Editing a nanobody against a bacterial GIY-YIG domain-containing protein

The target, a bacterial GIY-YIG domain-containing protein: MGSNPTGVTMQGGTLYILQSQETKKFYVGSTVDLERRLADHKRGNTRTTRIHIPWFLVYTEMFASLKEARTRERQIKKWKSHLRVAEMIDCSAGRAAPTL

The starting nanobody, numbered sequentially along its chain: QVQLQESGGGLVQAGGSLKLSCTASGLVSSIKQMGWFRQIARKKREFVASIIIKYKQINYLDSVKGRFIISRDDAKNTLYLQMNSLKPEDTAVYYCAANTGGSFRPRPKRFDYWGQGTQVTVSS

Here is the predicted structure of the unmutated complex.
Amino acid sequence: MGSNPTGVTMQGGTLYILQSQETKKFYVGSTVDLERRLADHKRGNTRTTRIHIPWFLVYTEMFASLKEARTRERQIKKWKSHLRVAEMIDCSAGRAAPTL
Amino acid sequence: QVQLQESGGGLVQAGGSLKLSCTASGLVSSIKQMGWFRQIARKKREFVASIIIKYKQINYLDSVKGRFIISRDDAKNTLYLQMNSLKPEDTAVYYCAANTGGSFRPRPKRFDYWGQGTQVTVSS
């Protein structure tokens, strides 16, 4: 297990957005391991997404580092605008990530 | 490039069942999400069900929840739609679709590749 690629595969960061089915609110986060992070949300281990369940993954952007993903997360959170987040998600017409 | 091939459509009486299949070939490793859409005559394509492959997140159109079951065989790169308790309003051409991008909203525009469609006809 010294060759466990966790460090290599986890060097990058993922910006992700969840949407509540009931309220349509967005949750914006970033992580090195989105699979594990989504499991945490599903189990109720994240205070913000413990209510208004269920939440669905609606968007991802991949970055070379967690620092870059966190910078993007802060950028999107500064919008404080449900409409602007929705427009960004919808304008990402099949592309991996916007270059904003 | 990704190619999608549907099968399993046909004629069935109301209350019956059908199972659709969709086999993906080509650059299948690029596929992040697969789904089923349907086109009822003279209407726009309607989302039916999807799965985000890596995260195993499944979404359904509300009117098919509890009746339709989406599943995937990763080894065969084959997507399935088990359709139970079929109603005449389920009559449509059913399309398999694949999304290689990072936006997972259930809109046709988010899906890059499409099969040719398979007809499902539900008689009373």

All structures were computed rather than measured, as was every judgment of whether an edit strengthened, weakened or preserved binding.

With Thr100→Glu/Arg110→Tyr/Asp112→Glu installed in CDR3, the binder was predicted to be inferior to the starting design, which remained the running best. Tyr110 lay against the target's Asp90 and Ala93, as the arginine had, but hydrogen-bonded to the Asp90 side chain instead of its backbone. Glu112 reached the target's Gly94, while Glu100 found no partner. Removing a positive charge and adding a negative one near an aspartate may have outweighed the added contact.

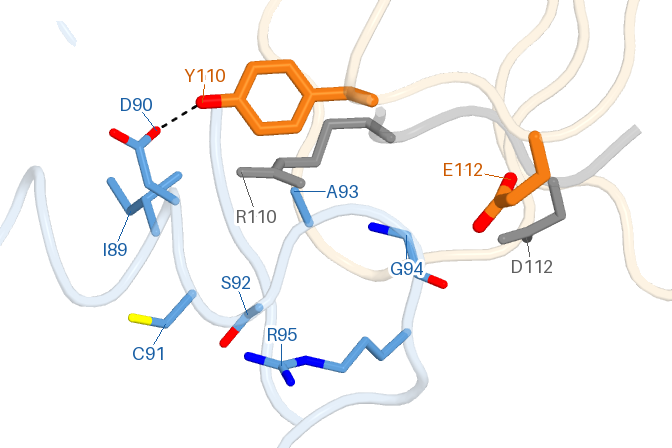
Arg110→Tyr and Asp112→Glu near the target's Asp90, Ala93 and Gly94, with old side chains gray, new ones orange and target residues blue. These views use one predicted model apiece and draw its polar contacts as dashes; only those that persist from model to model count as bonds in the text.

The next step, Tyr55→Phe/Arg105→Lys/Arg107→Ala, can be thought of as a predicted downgrade to binding. In CDR2, Phe55 kept the tyrosine's contacts with the target's Leu34, Glu35, Leu38 and Leu57. In CDR3, however, both edited arginines lost their salt bridges to the target's Asp90. Lys105 still touched the target's Ile89 but no longer its Val58, so keeping the charge had not preserved the arginine's role.

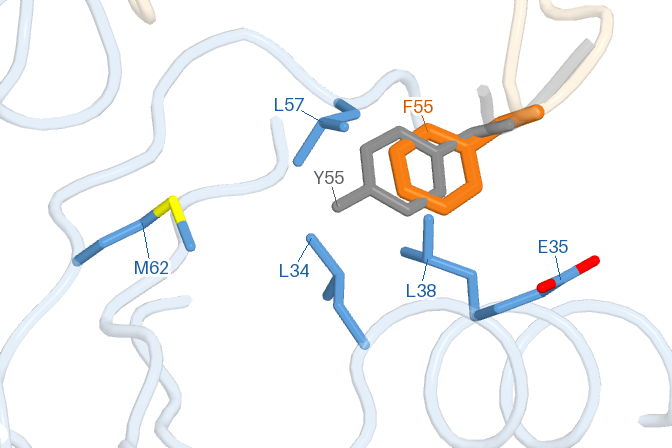
Tyr55→Phe beside the target's Leu34, Glu35, Leu38 and Leu57.

The computed outcome of Asn59→Ala/Ser103→Gly/Arg107→Gly for engagement of the target was essentially no change, and the edits were not kept. The binder gave up Asn59's contact with the target's Phe56, Ser103's hydrogen bond to the backbone of its Ile89, and Arg107's salt bridge. Either these mattered little or gains elsewhere offset them: the binder's Phe104 now met the target's Tyr59 and Thr60, and Arg105 hydrogen-bonded to its Gln19.

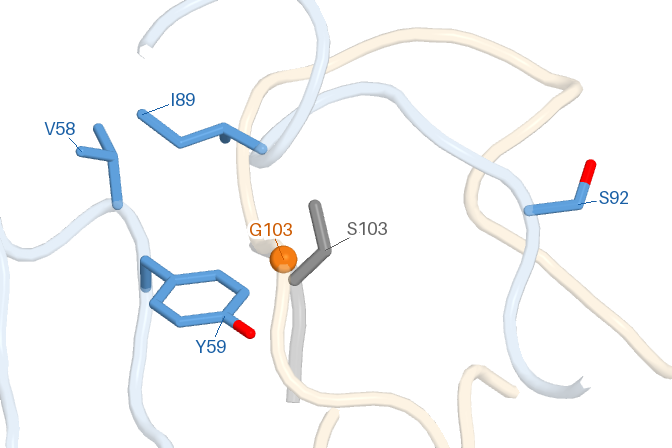
Ser103→Gly near the target's Val58, Tyr59 and Ile89.

Against the target, the Gly102→Asn/Lys109→Arg variant was predicted to perform better than the running best, and it took over that role. Asn102 kept the glycine's backbone hydrogen bond to the target's Thr60, and neither residue at binder position 109 held a steady contact. The contacts did not explain the gain, although replacing a flexible glycine may have steadied CDR3.

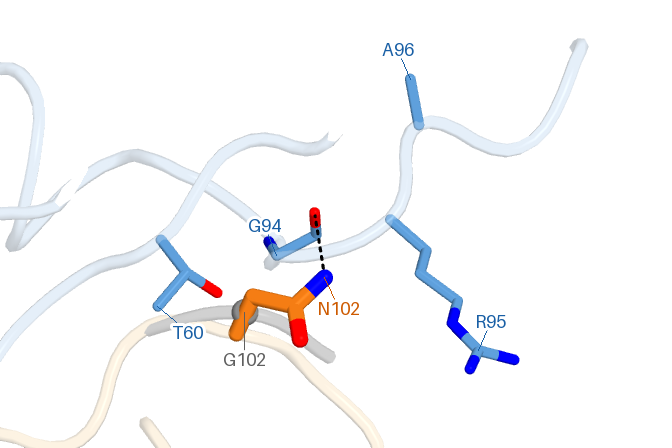
Gly102→Asn beside the target's Thr60, Gly94 and Arg95.

With Thr100→Ser/Ser103→Ala installed, the binder was modelled as equivalent, and the running best stood. Binder position 100 stayed clear of the target. Ala103 exchanged the serine's hydrogen bond to the target's Ile89 for nonpolar contact with the same residue, again suggesting that the hydroxyl was dispensable.

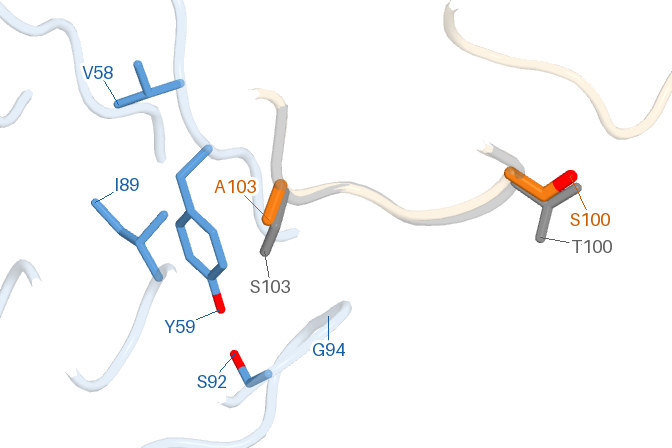
Ser103→Ala and Thr100→Ser with the target's Tyr59, Ile89 and Gly94.

Lys32→Trp/Tyr55→Trp/Ser103→Tyr amounted to a large predicted downgrade. Trp32, in CDR1, made no lasting contact, and Trp55 kept the tyrosine's partners. Tyr103 lay against the target's Ser92 and Ala93 instead of bonding to Ile89, and the whole binder shifted. Its Ile52 came away from the target's Leu57, Asn59 from Phe56, and Asn102 from Thr60. A ring in place of the small serine was a plausible cause, though the tryptophans may have contributed.

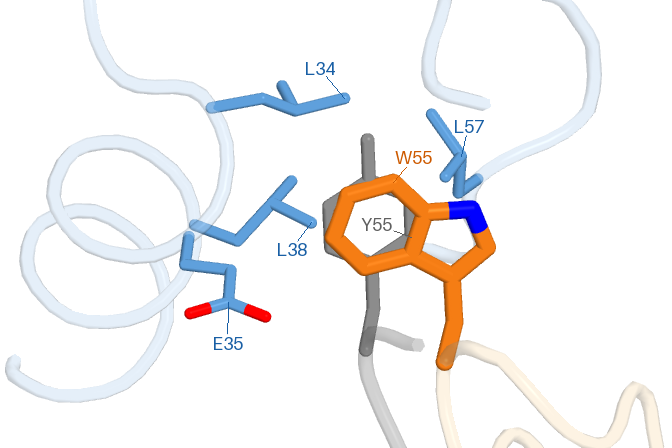
Tyr55→Trp beside the target's Leu34, Glu35, Leu38 and Leu57.

For Arg105→Gly/Arg109→Lys/Arg110→Asn, the predicted outcome was a loss. Arg105 had done two jobs, laying its chain across the target's Val58 and Ile89 and pairing its charged tip with Asp90. Glycine could do neither. Asn110 lost the hydrogen bond to the Asp90 backbone, and Lys109 only grazed the target. New contacts from the binder's Ser103 to the target's Ala93, and from Asp112 to Arg95, evidently did not compensate.

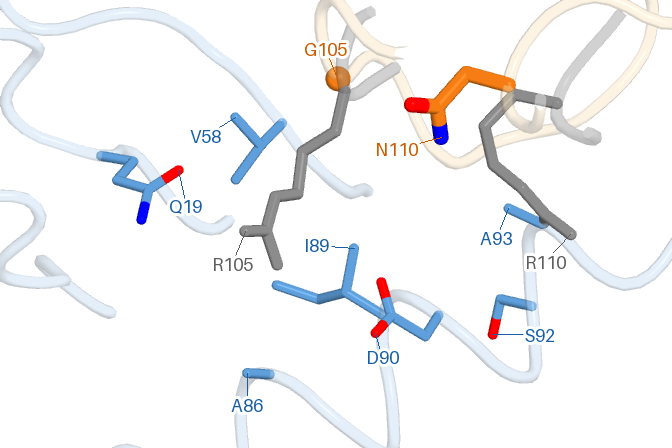
Arg105→Gly and Arg110→Asn near the target's Val58, Ile89, Asp90 and Ala93.

The Asn102→Asp/Ser103→Gly variant was expected to perform on par with the running best and was not adopted. Asp102 preserved the hydrogen bond to the target's Thr60, which ran between backbones and so needed no particular side chain. Gly103 traded the bond to the target's Ile89 for one from its own backbone to Ser92.

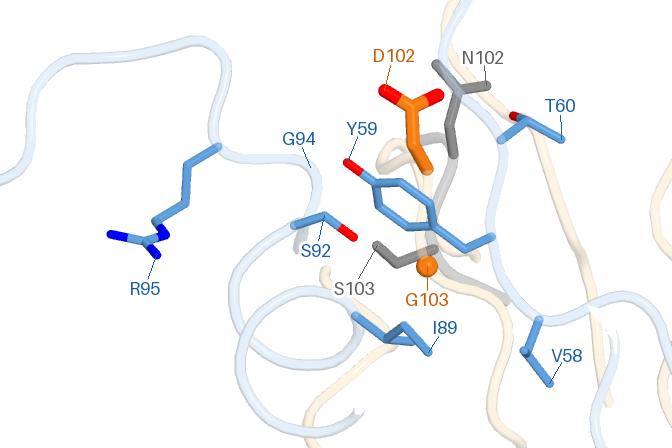
Asn102→Asp and Ser103→Gly near the target's Thr60, Ile89 and Ser92.

With Ser103→Ile/Arg105→His in place, the binder was predicted to be weaker. Ile103 rested on the target's Tyr59 and Ile89, while His105 kept the contacts with Val58 and Ile89 and hydrogen-bonded to the target's Gln19. The shorter, mostly neutral histidine did not retain the salt bridge to Asp90, however. That loss, or a branched side chain where small ones had been tolerated, could account for the result.

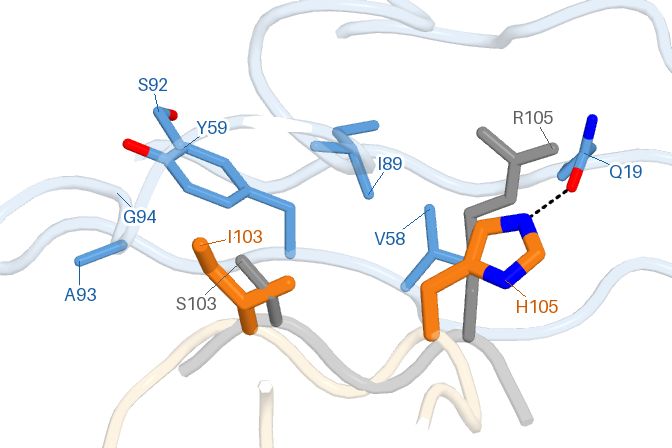
Arg105→His and Ser103→Ile among the target's Gln19, Val58, Tyr59 and Ile89.

Ile58→Phe/Phe104→Leu counted as a downgrade to predicted binding. Binder position 58, in CDR2, only brushed the target's Phe56 with either side chain. Leu104 kept the phenylalanine's contacts with the target's Leu57 and Val58, including the backbone hydrogen bond to Val58. No lost contact explained the decline, but leucine may have covered this stretch of strand less well than a flat ring.

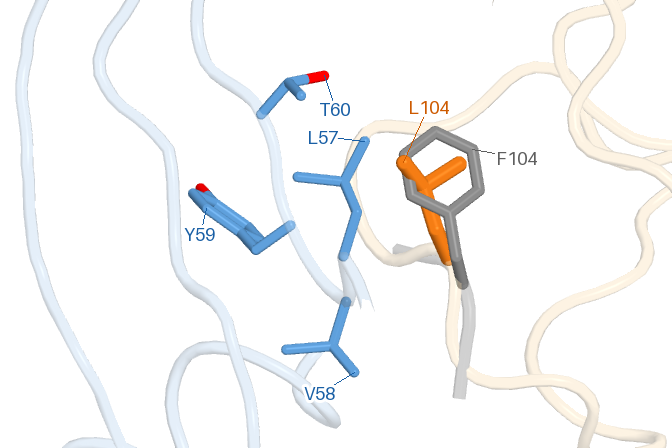
Phe104→Leu beside the target's Leu57, Val58 and Tyr59.

The modelled outcome of Ile58→Glu/Ser103→Ala/Arg110→Phe was an improvement, and this variant became the running best. Phe110 gave up the arginine's hydrogen bond and spread its ring over the target's Ile89, Asp90 and Ala93. The binder's Arg109 now bonded to the Asp90 backbone instead. Glu58 and Ala103 touched the target only lightly. Covering the nonpolar surface around Asp90 while keeping a polar partner for it was a likely source of the gain, though Phe110 was not tested alone.

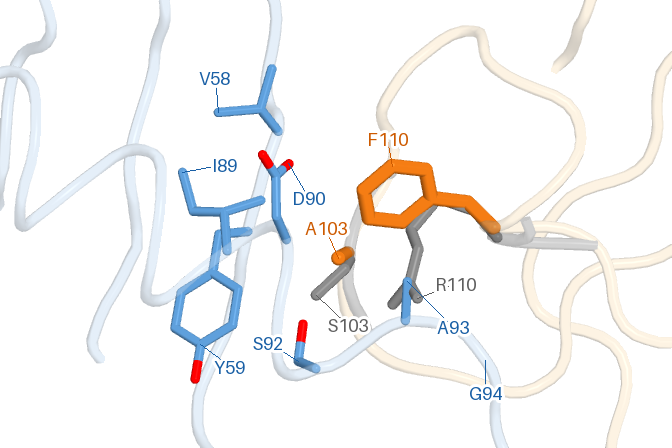
Arg110→Phe and Ser103→Ala near the target's Ile89, Asp90 and Ala93.

Against the target, the Ala103→Asp/Arg109→Val/Phe110→Met variant was predicted to perform far worse than the running best. Asp103 put a negative charge close to the target's Asp90, just as Val109 lost the hydrogen bond to that residue. Met110 left the Ile89 and Ala93 surface, and both it and Val109 made backbone hydrogen bonds to the target's Arg95 instead. Charge repulsion probably compounded the loss of the ring.

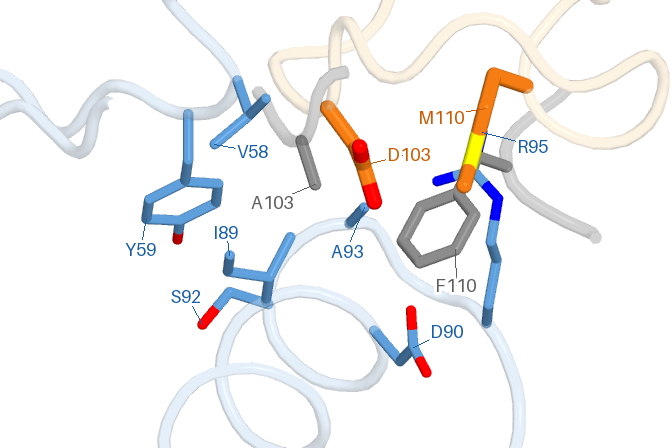
Ala103→Asp and Phe110→Met near the target's Ile89, Asp90 and Arg95.

With Lys54→His/Arg109→Asn/Tyr113→Trp installed, the binder was computed to be inferior. His54, like the lysine in this model, scarcely met the target's Glu35, and binder position 113 remained off the interface. The clearest loss was at Asn109, which was uncharged and apparently too short to keep the hydrogen bond to the target's Asp90 backbone.

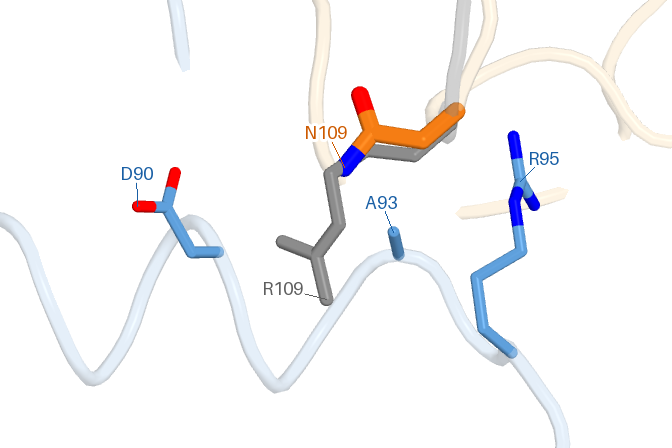
Arg109→Asn near the target's Asp90, Ala93 and Arg95.

Gln33→Glu/Thr100→Ser/Asp112→Gln was a predicted upgrade to binding and was carried forward as the running best. Binder positions 33 and 100 had no steady contact before or after, whereas Gln112 reached the target's Gly94. Glutamate had made the same contact in the first step, within a variant predicted to be weaker. Reach without negative charge may therefore have been what helped, although the accompanying edits left this uncertain.

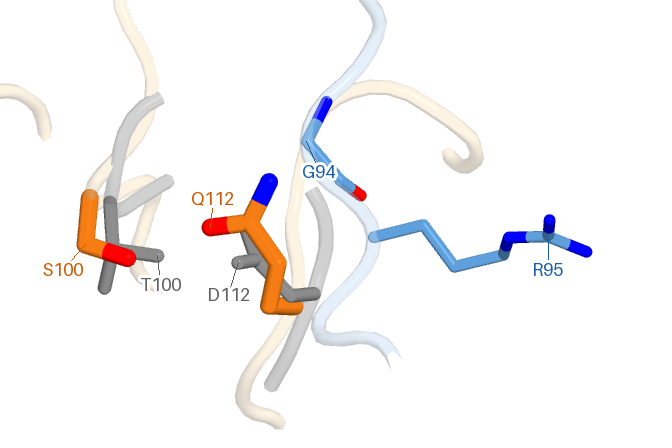
Asp112→Gln and Thr100→Ser near the target's Gly94 and Arg95.

The outcome of Glu58→Ile/Phe110→Asn/Gln112→Asp was a loss of predicted binding. Of the ring's partners on the target, the small, polar Asn110 retained only Ala93. Asp112 withdrew from the target's Gly94, and the binder's unedited Arg109 lost its bond to Asp90, suggesting that this part of CDR3 settled as a unit. The reversion at binder position 58 changed no contact.

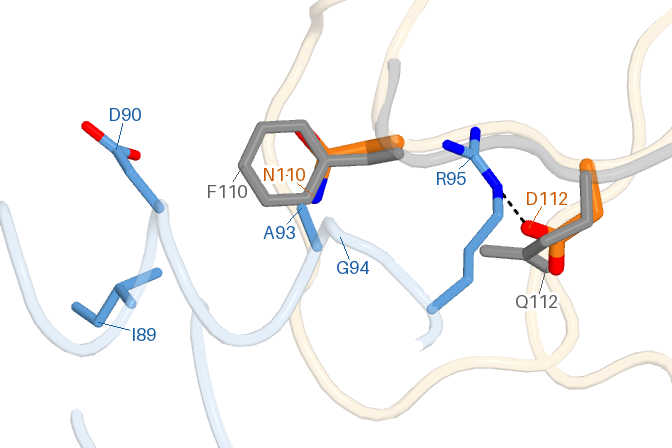
Phe110→Asn and Gln112→Asp near the target's Ile89, Asp90, Ala93 and Gly94.

The Lys54→Arg/Phe104→Tyr/Phe110→Trp variant was predicted to perform worse than the running best. Arg54 gained a salt bridge to the target's Glu35, and both larger rings kept their predecessors' partners. Yet the binder's Arg109 slipped off the target's Ala93, and Gln112 off Gly94. The added bulk may have displaced the neighboring part of the loop, costing more than the new ion pair returned.

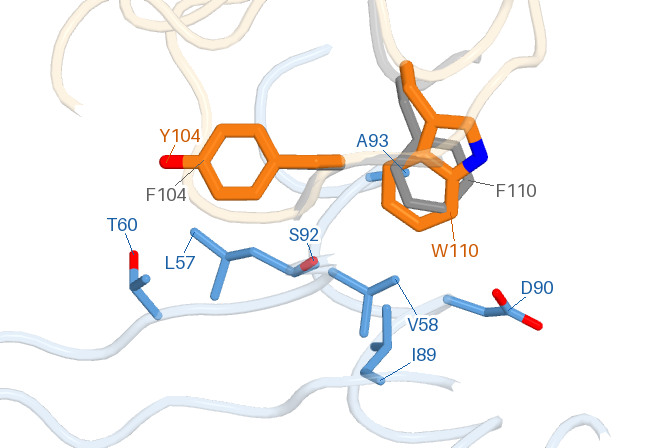
Phe104→Tyr and Phe110→Trp with the target's Leu57, Val58, Ile89 and Ala93.

With Ile52→Arg/Tyr55→Leu/Phe104→Asn installed, the binder was predicted to be far inferior, and no reliable binding arrangement emerged. All of the replaced residues had rested on the target's Leu57. Introducing a charge there and removing the rings probably dismantled a shared hydrophobic cluster, but without a dependable structure the edits could not be told apart.

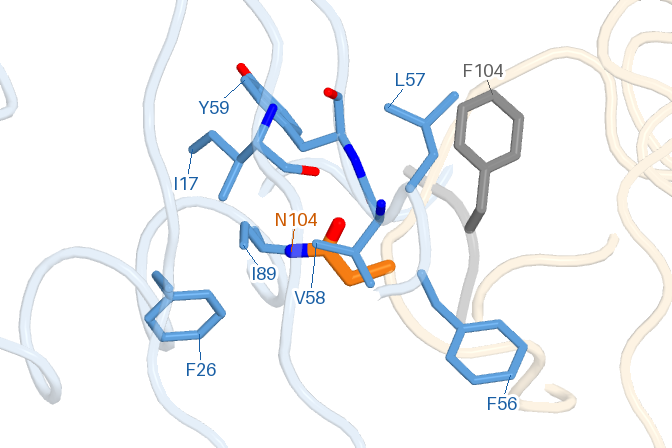
Phe104→Asn, laid onto the earlier design's pose, beside the target's Phe56, Leu57 and Val58.

Ile52→Thr/Phe104→Ile/Arg105→Pro was a severe predicted downgrade, and again the binder could not be placed with confidence. Thr52 and Ile104 offered less nonpolar surface to the target's Leu57. Proline could not form the salt bridge to the target's Asp90, and may also have distorted the backbone next to the hydrogen bond from binder position 104 to the target's Val58.

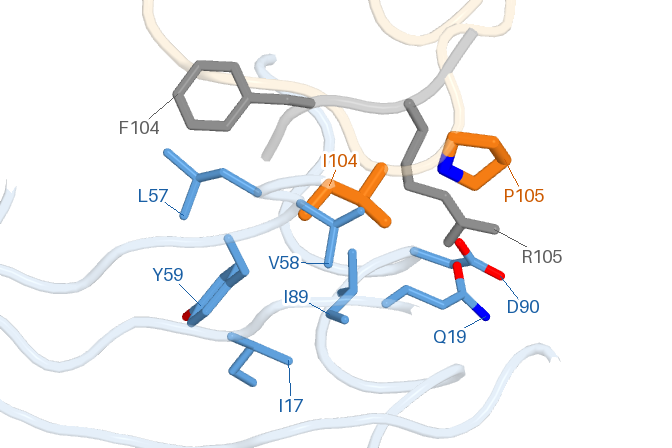
Phe104→Ile and Arg105→Pro, laid onto the earlier design's pose, near the target's Leu57, Val58, Ile89 and Asp90.

The best design overall carried Gln33→Glu/Ile58→Glu/Thr100→Ser/Gly102→Asn/Ser103→Ala/Lys109→Arg/Arg110→Phe/Asp112→Gln. It was predicted to bind far better than the starting nanobody, with a confidently modelled interface.

Its sequence: QVQLQESGGGLVQAGGSLKLSCTASGLVSSIKEMGWFRQIARKKREFVASIIIKYKQENYLDSVKGRFIISRDDAKNTLYLQMNSLKPEDTAVYYCAANSGNAFRPRPRFFQYWGQGTQVTVSS

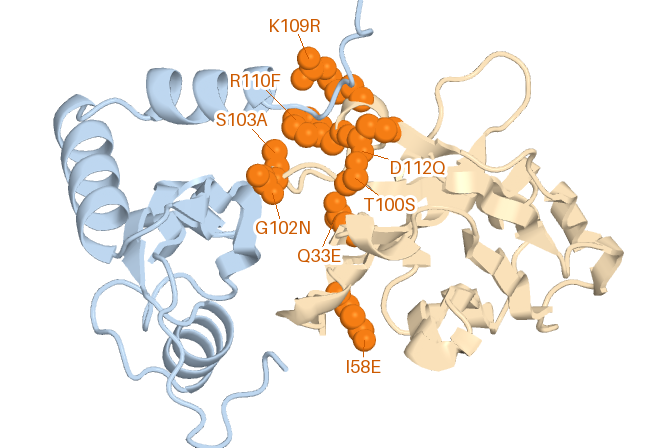
The whole final complex, with the target pale blue, the binder pale orange and the side chains that differ from the start as orange spheres.

The predictions favored a binder that covered the target's Leu57 with Ile52, Tyr55 and Phe104, the tyrosine also reaching the helix bearing Leu34, Glu35 and Leu38. The binder's Gln57 hydrogen-bonded to the Leu57 backbone, and the backbone at positions 102 and 104 paired with the target's Thr60 and Val58. Asparagine or aspartate served at 102, while 103 was best kept small and uncharged. Around the target's Asp90, the preference was for arginine at binder positions 105 and 109, with Arg107 apparently less important. Phenylalanine at 110 covered the target's Ile89 and Ala93, and a neutral glutamine at 112 reached Gly94.

The predictions disfavored bulk or negative charge at binder position 103, stripping the nonpolar side chains from around the target's Leu57, and every tested replacement of Phe104, Arg105 or Phe110, even close relatives. Because edits always came in groups, these preferences were inferred from combinations and not established residue by residue.